# Antibody contacts on the mask-1 KH domain

A glutamate projects from a helix in the KH domain of *Caenorhabditis elegans* mask-1, an ankyrin repeat and KH domain-containing protein. It sits beside an arginine, on the surface that this series of antibody Fv variants covers. Structures and binding effects alike come from a model's assessment of the interface, and none is measured.

Target sequence: ESSWKLTIPAYAASRVIGKGGSNVNAVREATGAIIEINKIQESNKQAERTVLAKGTPEMVRYAMNII

Starting Fv: VH: QVQLVQSGAEVKKPGSSVKVSCKASGYTFTDHNIEWVRQAPGQGLEWMGIIFRRIRTADYNQRFKGRVTITADESTSTAYMELSSLRSEDTAVYYCARKGSGHSLYIKLWGQGTLVTVSS VL: DIVMTQTPLSLSVTPGQPASISCRSSQSLVDFAGNSYLHWYLQKPGQSPQLLIYEASNRASGVPDRFSGSGSGTDFTLKISRVEAEDVGVYYCMQTRGRPYTFGQGTKLEIK

In silico complex, binder last:
């Protein structure tokens, strides 16, 4: 199992997710990777999101190339 | 006219294997993943696994412990599910299924089902 | 694995009366963006399952508006405002929040 992590600003997260989850679900279905988008936020700092991809090395590499 | 058409019913002995086919039509076969769900008589639905068409890799429900193999043949637009070391509790209707358009995660299209009876 | 629990397991309803089916999950089915990964299916006698509600509250194409879905987190409900004879069958909730995907046990709906 492999994992990959990318931190993005909150304002970019809606484009990664897409309307109704359409973009992130497209990645899930194309790659087979488990994709999670979680809020990570420190006090007094800009809200950020983590995009986490988990799966086989092949799944994770493919997800990295699409995102 | 999008449809999934499965092979016919089978009667098998314990310890043998079964391979069910699922022929897709009315859409570009490689654009969608095929997954398999079974239903024992009088029981609920149980997800068995999915084949991810673009990476040609399957993911399985671990409760089948390596007894299930899901494959696809692009030249015939057909997916297959093979279950080995059959037991009487494997008697079930086996469905192939496909998710809806627009990259949703819910199953929208189901095959007609294939009854597999395992009897000693 | 995410365990899905439906209640009741059986319903007997007079035509024209409402029906309500509950589905609870062992983990949240909602992501941080508010997307729900809970879907409802009807399996009519002798048929393959058919999609009724996707993503908790959206009716699938061709599904009458007497069917509605609601809920969030771990608790979800399917409602039929006026049961008709064609509604007979077994109703299943399904989660796609995580693999393996899992279904509730099913709720058999019958007409009194």
């Amino acid at each position: 199992e492999s994992s990959w992590k990318l931190t993005i600003p909150a304002y970019a997260a809606s484009r990664v997710i897409g309307k109704g989850g359409s973009n992130v679900n497209a990645v899930r279905e194309a790659t087979g990777a488990i994709i999670e988008i979680n809020k990570i936020q420190e006090s007094n700092k800009q809200a950020e999101r983590t995009v986490l991809a988990k799966g086989t090395p092949e799944m994770v590499r493919y997800a990295m190339n699409i995102i | 006219q999008v449809q999934l058409v499965q092979s016919g019913a089978e009667v098998k002995k314990p310890g043998s294997s079964v391979k069910v086919s699922c022929k897709a039509s009315g859409y570009t076969f490689t654009d969608h993943n095929i997954e398999w769900v079974r239903q024992a008589p009088g029981q609920g639905l149980e997800w068995m696994g999915i084949i991810f068409r673009r990476i040609r890799t399957a993911d399985y429900n671990q409760r089948f412990k390596g007894r299930v193999t899901i494959t696809a043949d692009e030249s015939t637009s057909t997916a297959y599910m093979e279950l080995s070391s059959l037991r009487s509790e494997d008697t079930a209707v086996y469905y192939c299924a496909r998710k809806g358009s627009g990259h949703s995660l819910y199953i929208k299209l189901w095959g007609q089902g294939t009854l597999v009876t395992v009897s000693s | 694995d995410i365990v899905m629990t439906q209640t009741p397991l059986s319903l007997s309803v007079t035509p024209g009366q409402p029906a309500s089916i509950s589905c609870r999950s062992s983990q949240s089915l909602v992501d941080f963006a508010g997307n729900s990964y809970l879907h409802w299916y009807l399996q009519k006698p002798g048929q393959s399952p058919q999609l009724l509600i996707y993503e908790a509250s959206n009716r699938a194409s061709g599904v009458p508006d007497r069917f509605s879905g609601s809920g969030s987190g771990t608790d979800f409900t399917l409602k039929i405002s006026r049961v008709e004879a064609e509604d007979v069958g077994v109703y299943y909730c399904m989660q796609t929040r995580g693999r393996p995907y899992t279904f509730g046990q099913g709720t058999k709906l019958e007409i009194k």

The glutamate is E29 and the arginine is R28. Target residues have no prefix, while H: and L: mark the binder's heavy and light chains. Numbering runs sequentially along each chain and follows no antibody scheme. Each trial is compared with the template, the best design up to that point, and changes carry forward only where stated.

## The heavy chain along the target helices

Trial 1 makes H:G102R in CDR-H3, where the glycine has no stable contact with the target. The change is predicted to help binding and enters the template. The arginine only grazes N25, A26 and E29. Elsewhere, L:R97 gains a salt bridge to E36 and H:H103 leaves N25, so the benefit may be indirect.

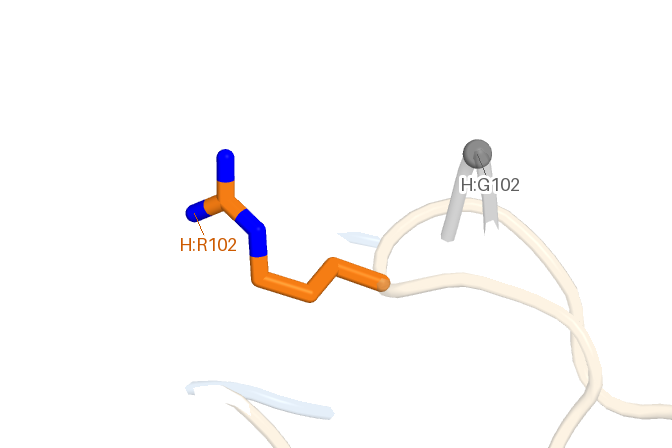
H:G102R, with the old binder laid onto the new pose, shows the old side chain in gray and the new in orange, while target residues, blue in these close-ups, are too distant to be drawn. Only one of the repeated predictions is pictured each time, with dashes for its possible hydrogen bonds; the discussion ignores those that don't recur across predictions.

Trial 2 makes H:T57E in CDR-H2, where the threonine rests against M59. In the model, this appears to have little effect on binding, and the template stays. The glutamate hydrogen-bonds to T56 and lies against T56 and E58, perhaps an even trade for the M59 contact.

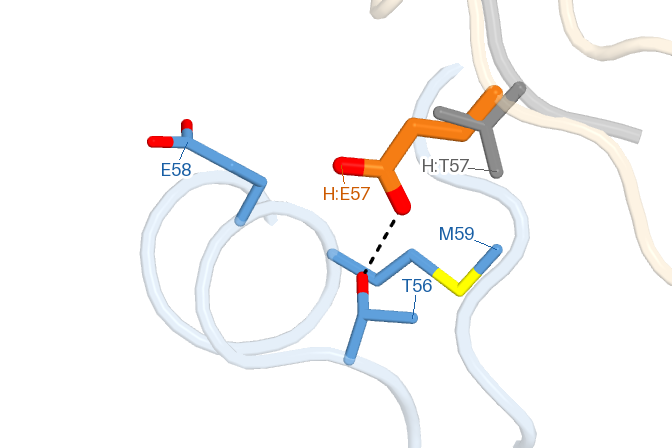
H:T57E is shown with target residues T56, E58 and M59.

Trial 3 combines H:I55P/L:N35K. The CDR-H2 isoleucine lies against E58, M59 and Y62, and the CDR-L1 asparagine touches G20. For predicted binding, the pair is very harmful. The model cannot place the Fv reliably. Proline may distort its loop, or lysine may crowd the target's glycine loop, but the effects cannot be separated.

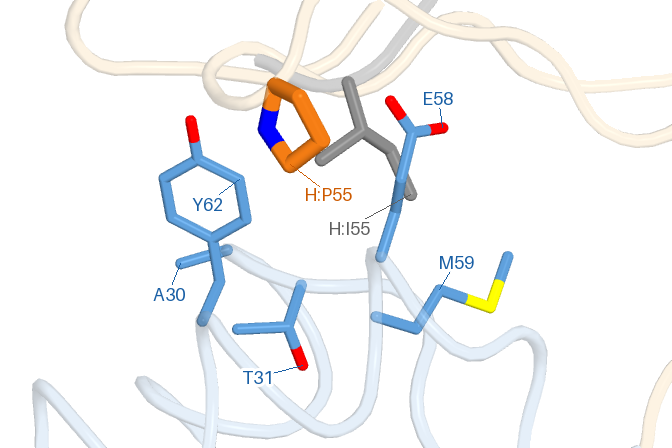
H:I55P is shown with target residues A30, T31, E58, M59 and Y62.

Trial 4 makes H:N33Y in CDR-H1, replacing an asparagine that hydrogen-bonds to both the backbone and side chain of E29. The change is predicted to hurt binding badly. No dependable pose emerges, plausibly because a bulky ring cannot reproduce the small amide's close polar fit.

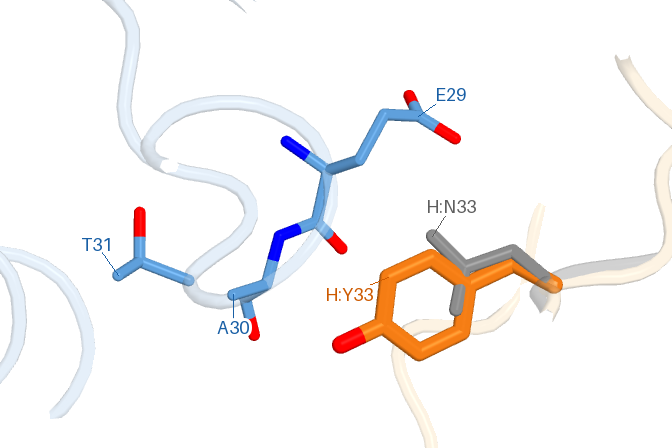
H:N33Y is laid onto the earlier design's pose beside target residues E29, A30 and T31.

Trial 5 makes H:K99R in CDR-H3, where the lysine lies against E29 and forms a salt bridge with it. This appears to impair modelled binding severely, leaving the Fv's placement uncertain. Arginine keeps the positive charge, which suggests that the size and shape of the charged group also matter.

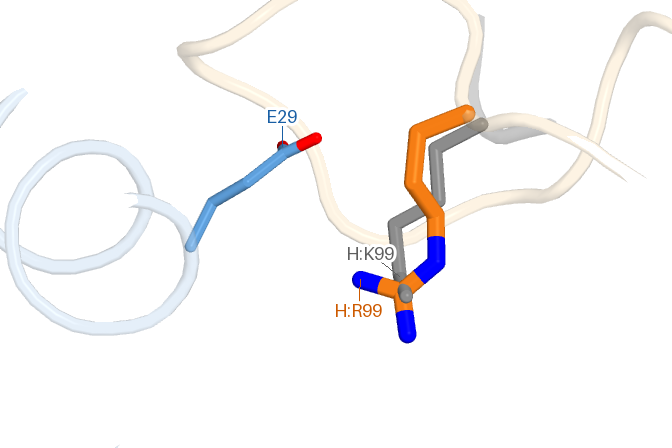
H:K99R is shown with target residue E29.

Trial 6 combines H:L105S/L:R99L. The CDR-H3 leucine contacts N25 and E29, while the CDR-L3 arginine hydrogen-bonds to the G32 backbone. For computed binding, the combination is very harmful, and it yields no trustworthy pose. Serine offers less nonpolar surface and a leucine side chain cannot donate a hydrogen bond, so either change could be responsible.

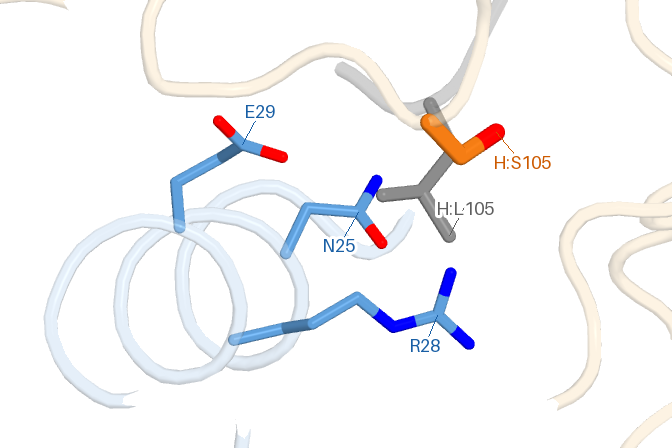
H:L105S is shown with target residues N25, R28 and E29.

Trial 7 makes H:S104L, at a CDR-H3 serine that brushes N25 and E29. The change is predicted to hurt binding. The leucine finds no lasting contact, and H:R54 loses a hydrogen bond to Y62. A small polar residue may better suit the shape of this loop.

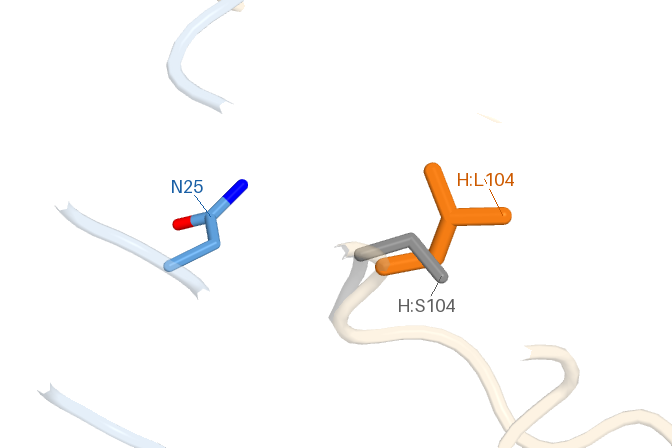
H:S104L is shown with target residue N25.

Trial 8 makes H:I50Y in CDR-H2, where the isoleucine only just reaches E29. The substitution appears to impair predicted binding greatly, and the model settles on no reliable arrangement. Tyrosine may crowd the neighboring side chains that hold E29.

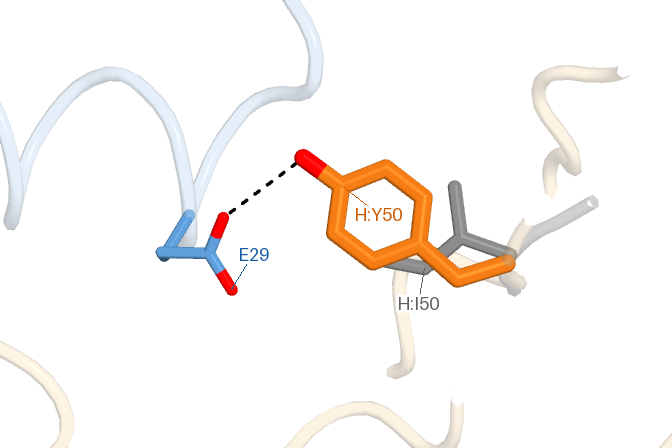
H:I50Y is shown with target residue E29.

## CDR-L1 and the CDR-H2 rim

Trial 9 makes L:V30L, at a CDR-L1 valine with no consistent target contact. For predicted binding, the change is beneficial, and it joins the template. The leucine also stays off the target, but neighboring L:D31 gains a salt bridge to R28 while approaching the like-charged E36. H:F52 trades E29 for M59, L:F32 leaves R49, and H:R54 loses its hydrogen bond to Y62. Leucine may act by adjusting how the loop presents L:D31.

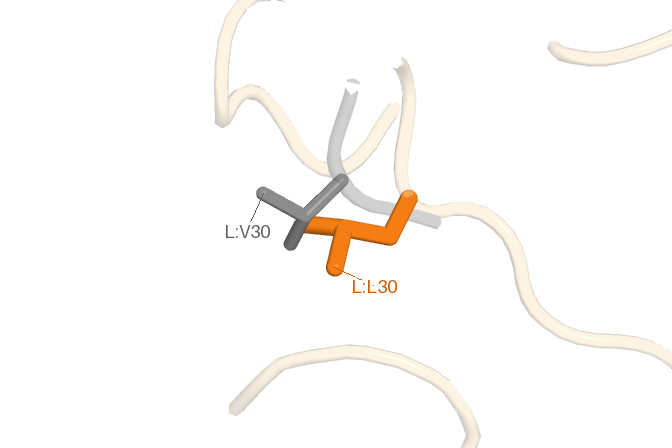
L:V30L is shown with no target residue near enough to draw.

Trial 10 combines H:T57E/L:Y37F. The threonine now only skims M59, and the CDR-L1 tyrosine touches and hydrogen-bonds to N25. The pair is predicted to help binding, and both changes carry forward. H:E57 hydrogen-bonds to T56 and contacts E58, while L:F37 stays against N25 without the hydrogen bond. L:R99 settles against G32, and L:D31 is no longer close to E36, which may ease repulsion. H:T57E alone is neutral on an earlier template and L:Y37F is never tested alone, so neither can take sole credit.

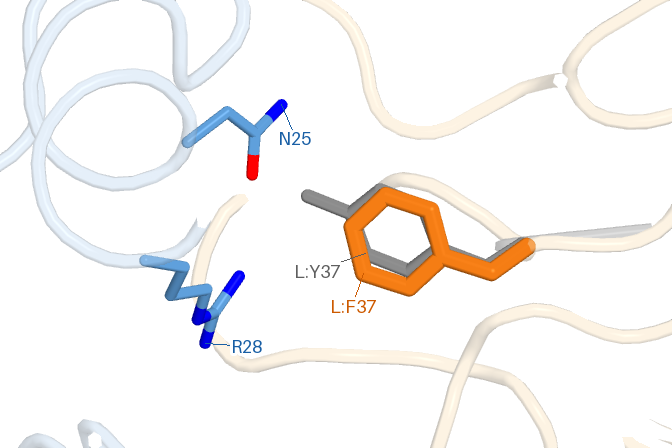
L:Y37F is shown with target residues N25 and R28.

## Aliphatic contacts in CDR-H2 and CDR-H3

Trial 11 makes H:I55Y, at the isoleucine lying against E58, M59 and Y62. The change is predicted to hurt binding sharply, and no credible pose results. Together with the proline variant, this suggests that the helical patch prefers a medium-sized aliphatic side chain on an undistorted loop.

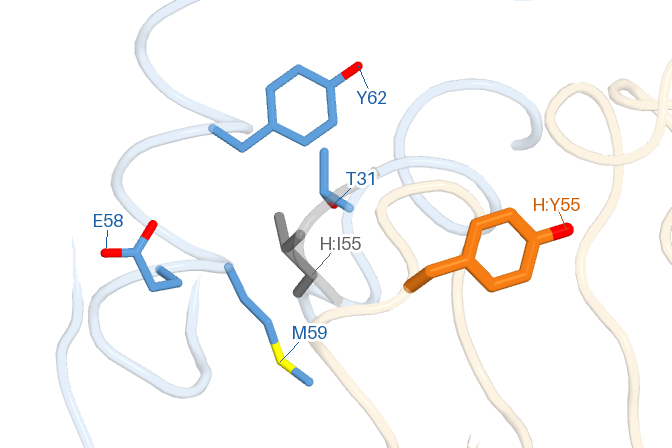
H:I55Y is laid onto the earlier design's pose beside target residues T31, E58, M59 and Y62.

Trial 12 makes H:L105K, where the leucine now spans N25, R28 and E29. This appears to impair computed binding severely. The pose shifts, and the lysine only grazes G20 and N25. H:R54 moves from Y62 to A30, H:H103 loses its hydrogen bond to the S22 backbone, and L:F32 leaves R28. Despite the nearby glutamate, this position probably needs a nonpolar group against the side-chain stems, a reading that also fits the serine variant.

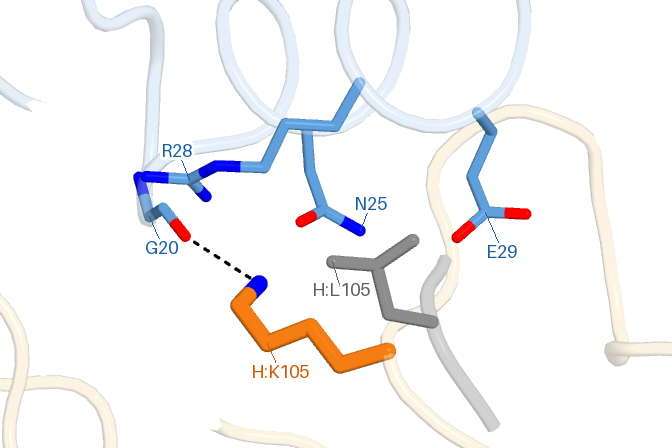
H:L105K is shown with target residues G20, N25, R28 and E29.

## Charged contacts and the I17 patch

Trial 13 combines H:E35N/L:A33L. The CDR-H1 glutamate sits near the like-charged E29, and the CDR-L1 alanine lightly touches I17 and G21. For predicted binding, the pair is very harmful. The asparagine makes no stable contact and the leucine rests on I17, while H:H103 loses A26, H:L105 loses E29 and L:F32 loses R28. The glutamate may support the surrounding loops, or the larger leucine may displace the Fv.

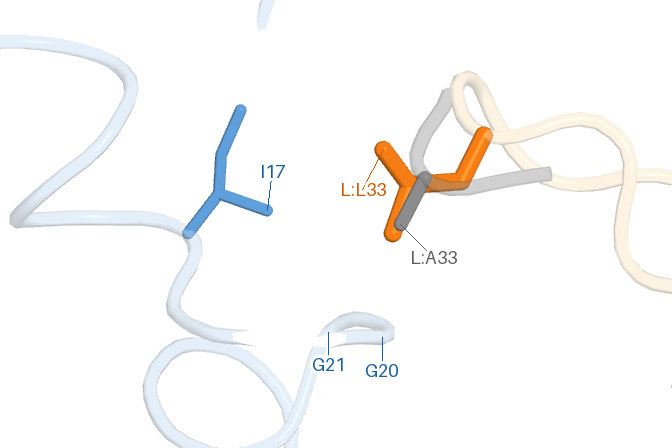
L:A33L is shown with target residues I17, G20 and G21.

Trial 14 combines H:R54I/L:R97H. The CDR-H2 arginine leans on Y62, and the CDR-L3 arginine forms a salt bridge with E36 while lying near R28. The changes are predicted to hurt binding greatly, with no pose clear enough to interpret. Histidine is shorter and mostly uncharged, so it would probably forfeit the salt bridge, though the heavy-chain change may also contribute.

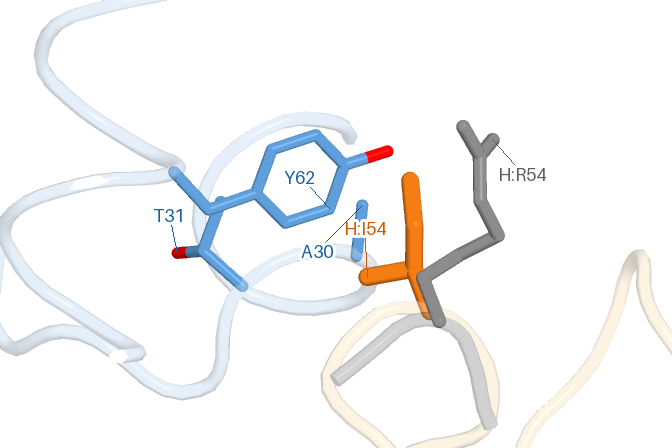
H:R54I is laid onto the earlier design's pose beside target residues A30, T31 and Y62.

Trial 15 makes L:D31P, replacing the CDR-L1 aspartate that pairs with R28. This appears to impair modelled binding severely. Proline has no lasting target contact, and L:F37 leaves N25. H:R54 gains contact with A30, L:A33 meets I17, H:H103 gains a backbone hydrogen bond to N25, and some like charges separate. The lost salt bridge, or proline's constraint on the loop, probably outweighs these gains.

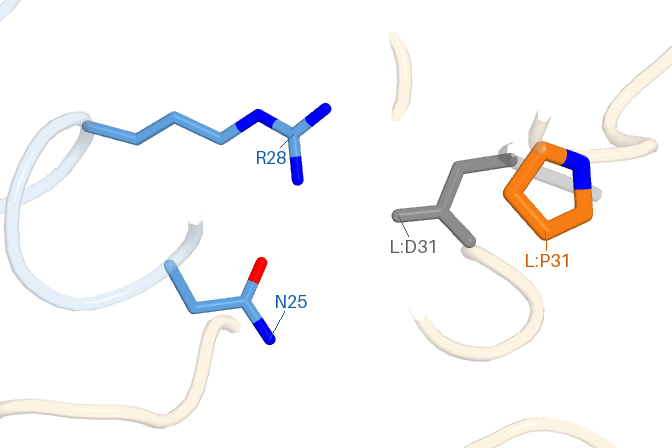
L:D31P is shown with target residues N25 and R28.

Trial 16 combines L:F32I/L:R99N. The CDR-L1 phenylalanine nestles among I17, V24, R28, E36 and I37, while the arginine touches G32 and hydrogen-bonds to its backbone. For predicted binding, the combination is very harmful, and the docking is uncertain. Isoleucine may underfill the space between helix and strand, and asparagine may fall short of G32. Neither effect is isolated.

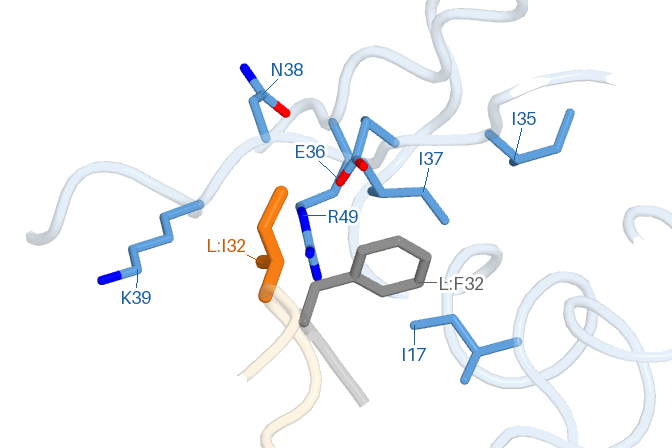
L:F32I is laid onto the earlier design's pose beside target residues including I17, I35, E36 and I37.

## The interface as a whole

The best design is the template from trial 10, carrying H:T57E/H:G102R/L:V30L/L:Y37F. It is predicted to bind far better than the start, with moderate confidence in the modelled interface.

Final Fv: VH: QVQLVQSGAEVKKPGSSVKVSCKASGYTFTDHNIEWVRQAPGQGLEWMGIIFRRIREADYNQRFKGRVTITADESTSTAYMELSSLRSEDTAVYYCARKGSRHSLYIKLWGQGTLVTVSS VL: DIVMTQTPLSLSVTPGQPASISCRSSQSLLDFAGNSFLHWYLQKPGQSPQLLIYEASNRASGVPDRFSGSGSGTDFTLKISRVEAEDVGVYYCMQTRGRPYTFGQGTKLEIK

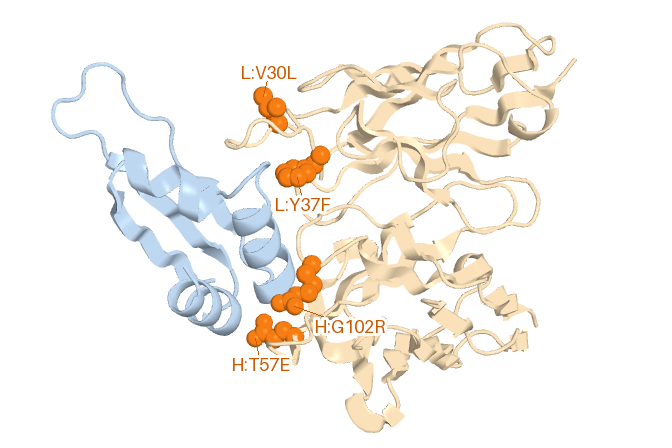
The whole final complex shows the target in pale blue, the binder in pale orange and the side chains that differ from the start as orange spheres.

The predictions favor a close fit around E29, with a small amide at H:N33, lysine at H:K99 and a nonpolar side chain at H:L105. On one flank, they favor aliphatic H:I55 against E58, M59 and Y62. On the other, they favor acidic L:D31 opposite R28. Paired changes give less direct support for aromatic L:F32 between helix and strand, and for the long side chains of L:R97 at E36, L:R99 at G32 and H:R54 at Y62.

The predicted gains lie around this core: H:R102 and L:L30, which hardly meet the target, and H:E57 together with L:F37. The model disfavors tyrosine at H:33, H:50 or H:55, arginine at H:99, leucine at H:104, lysine at H:105 and proline at L:31. It also suggests caution about removing a like charge or adding a hydrophobic contact when the existing packing against R28 and E29 could be disturbed.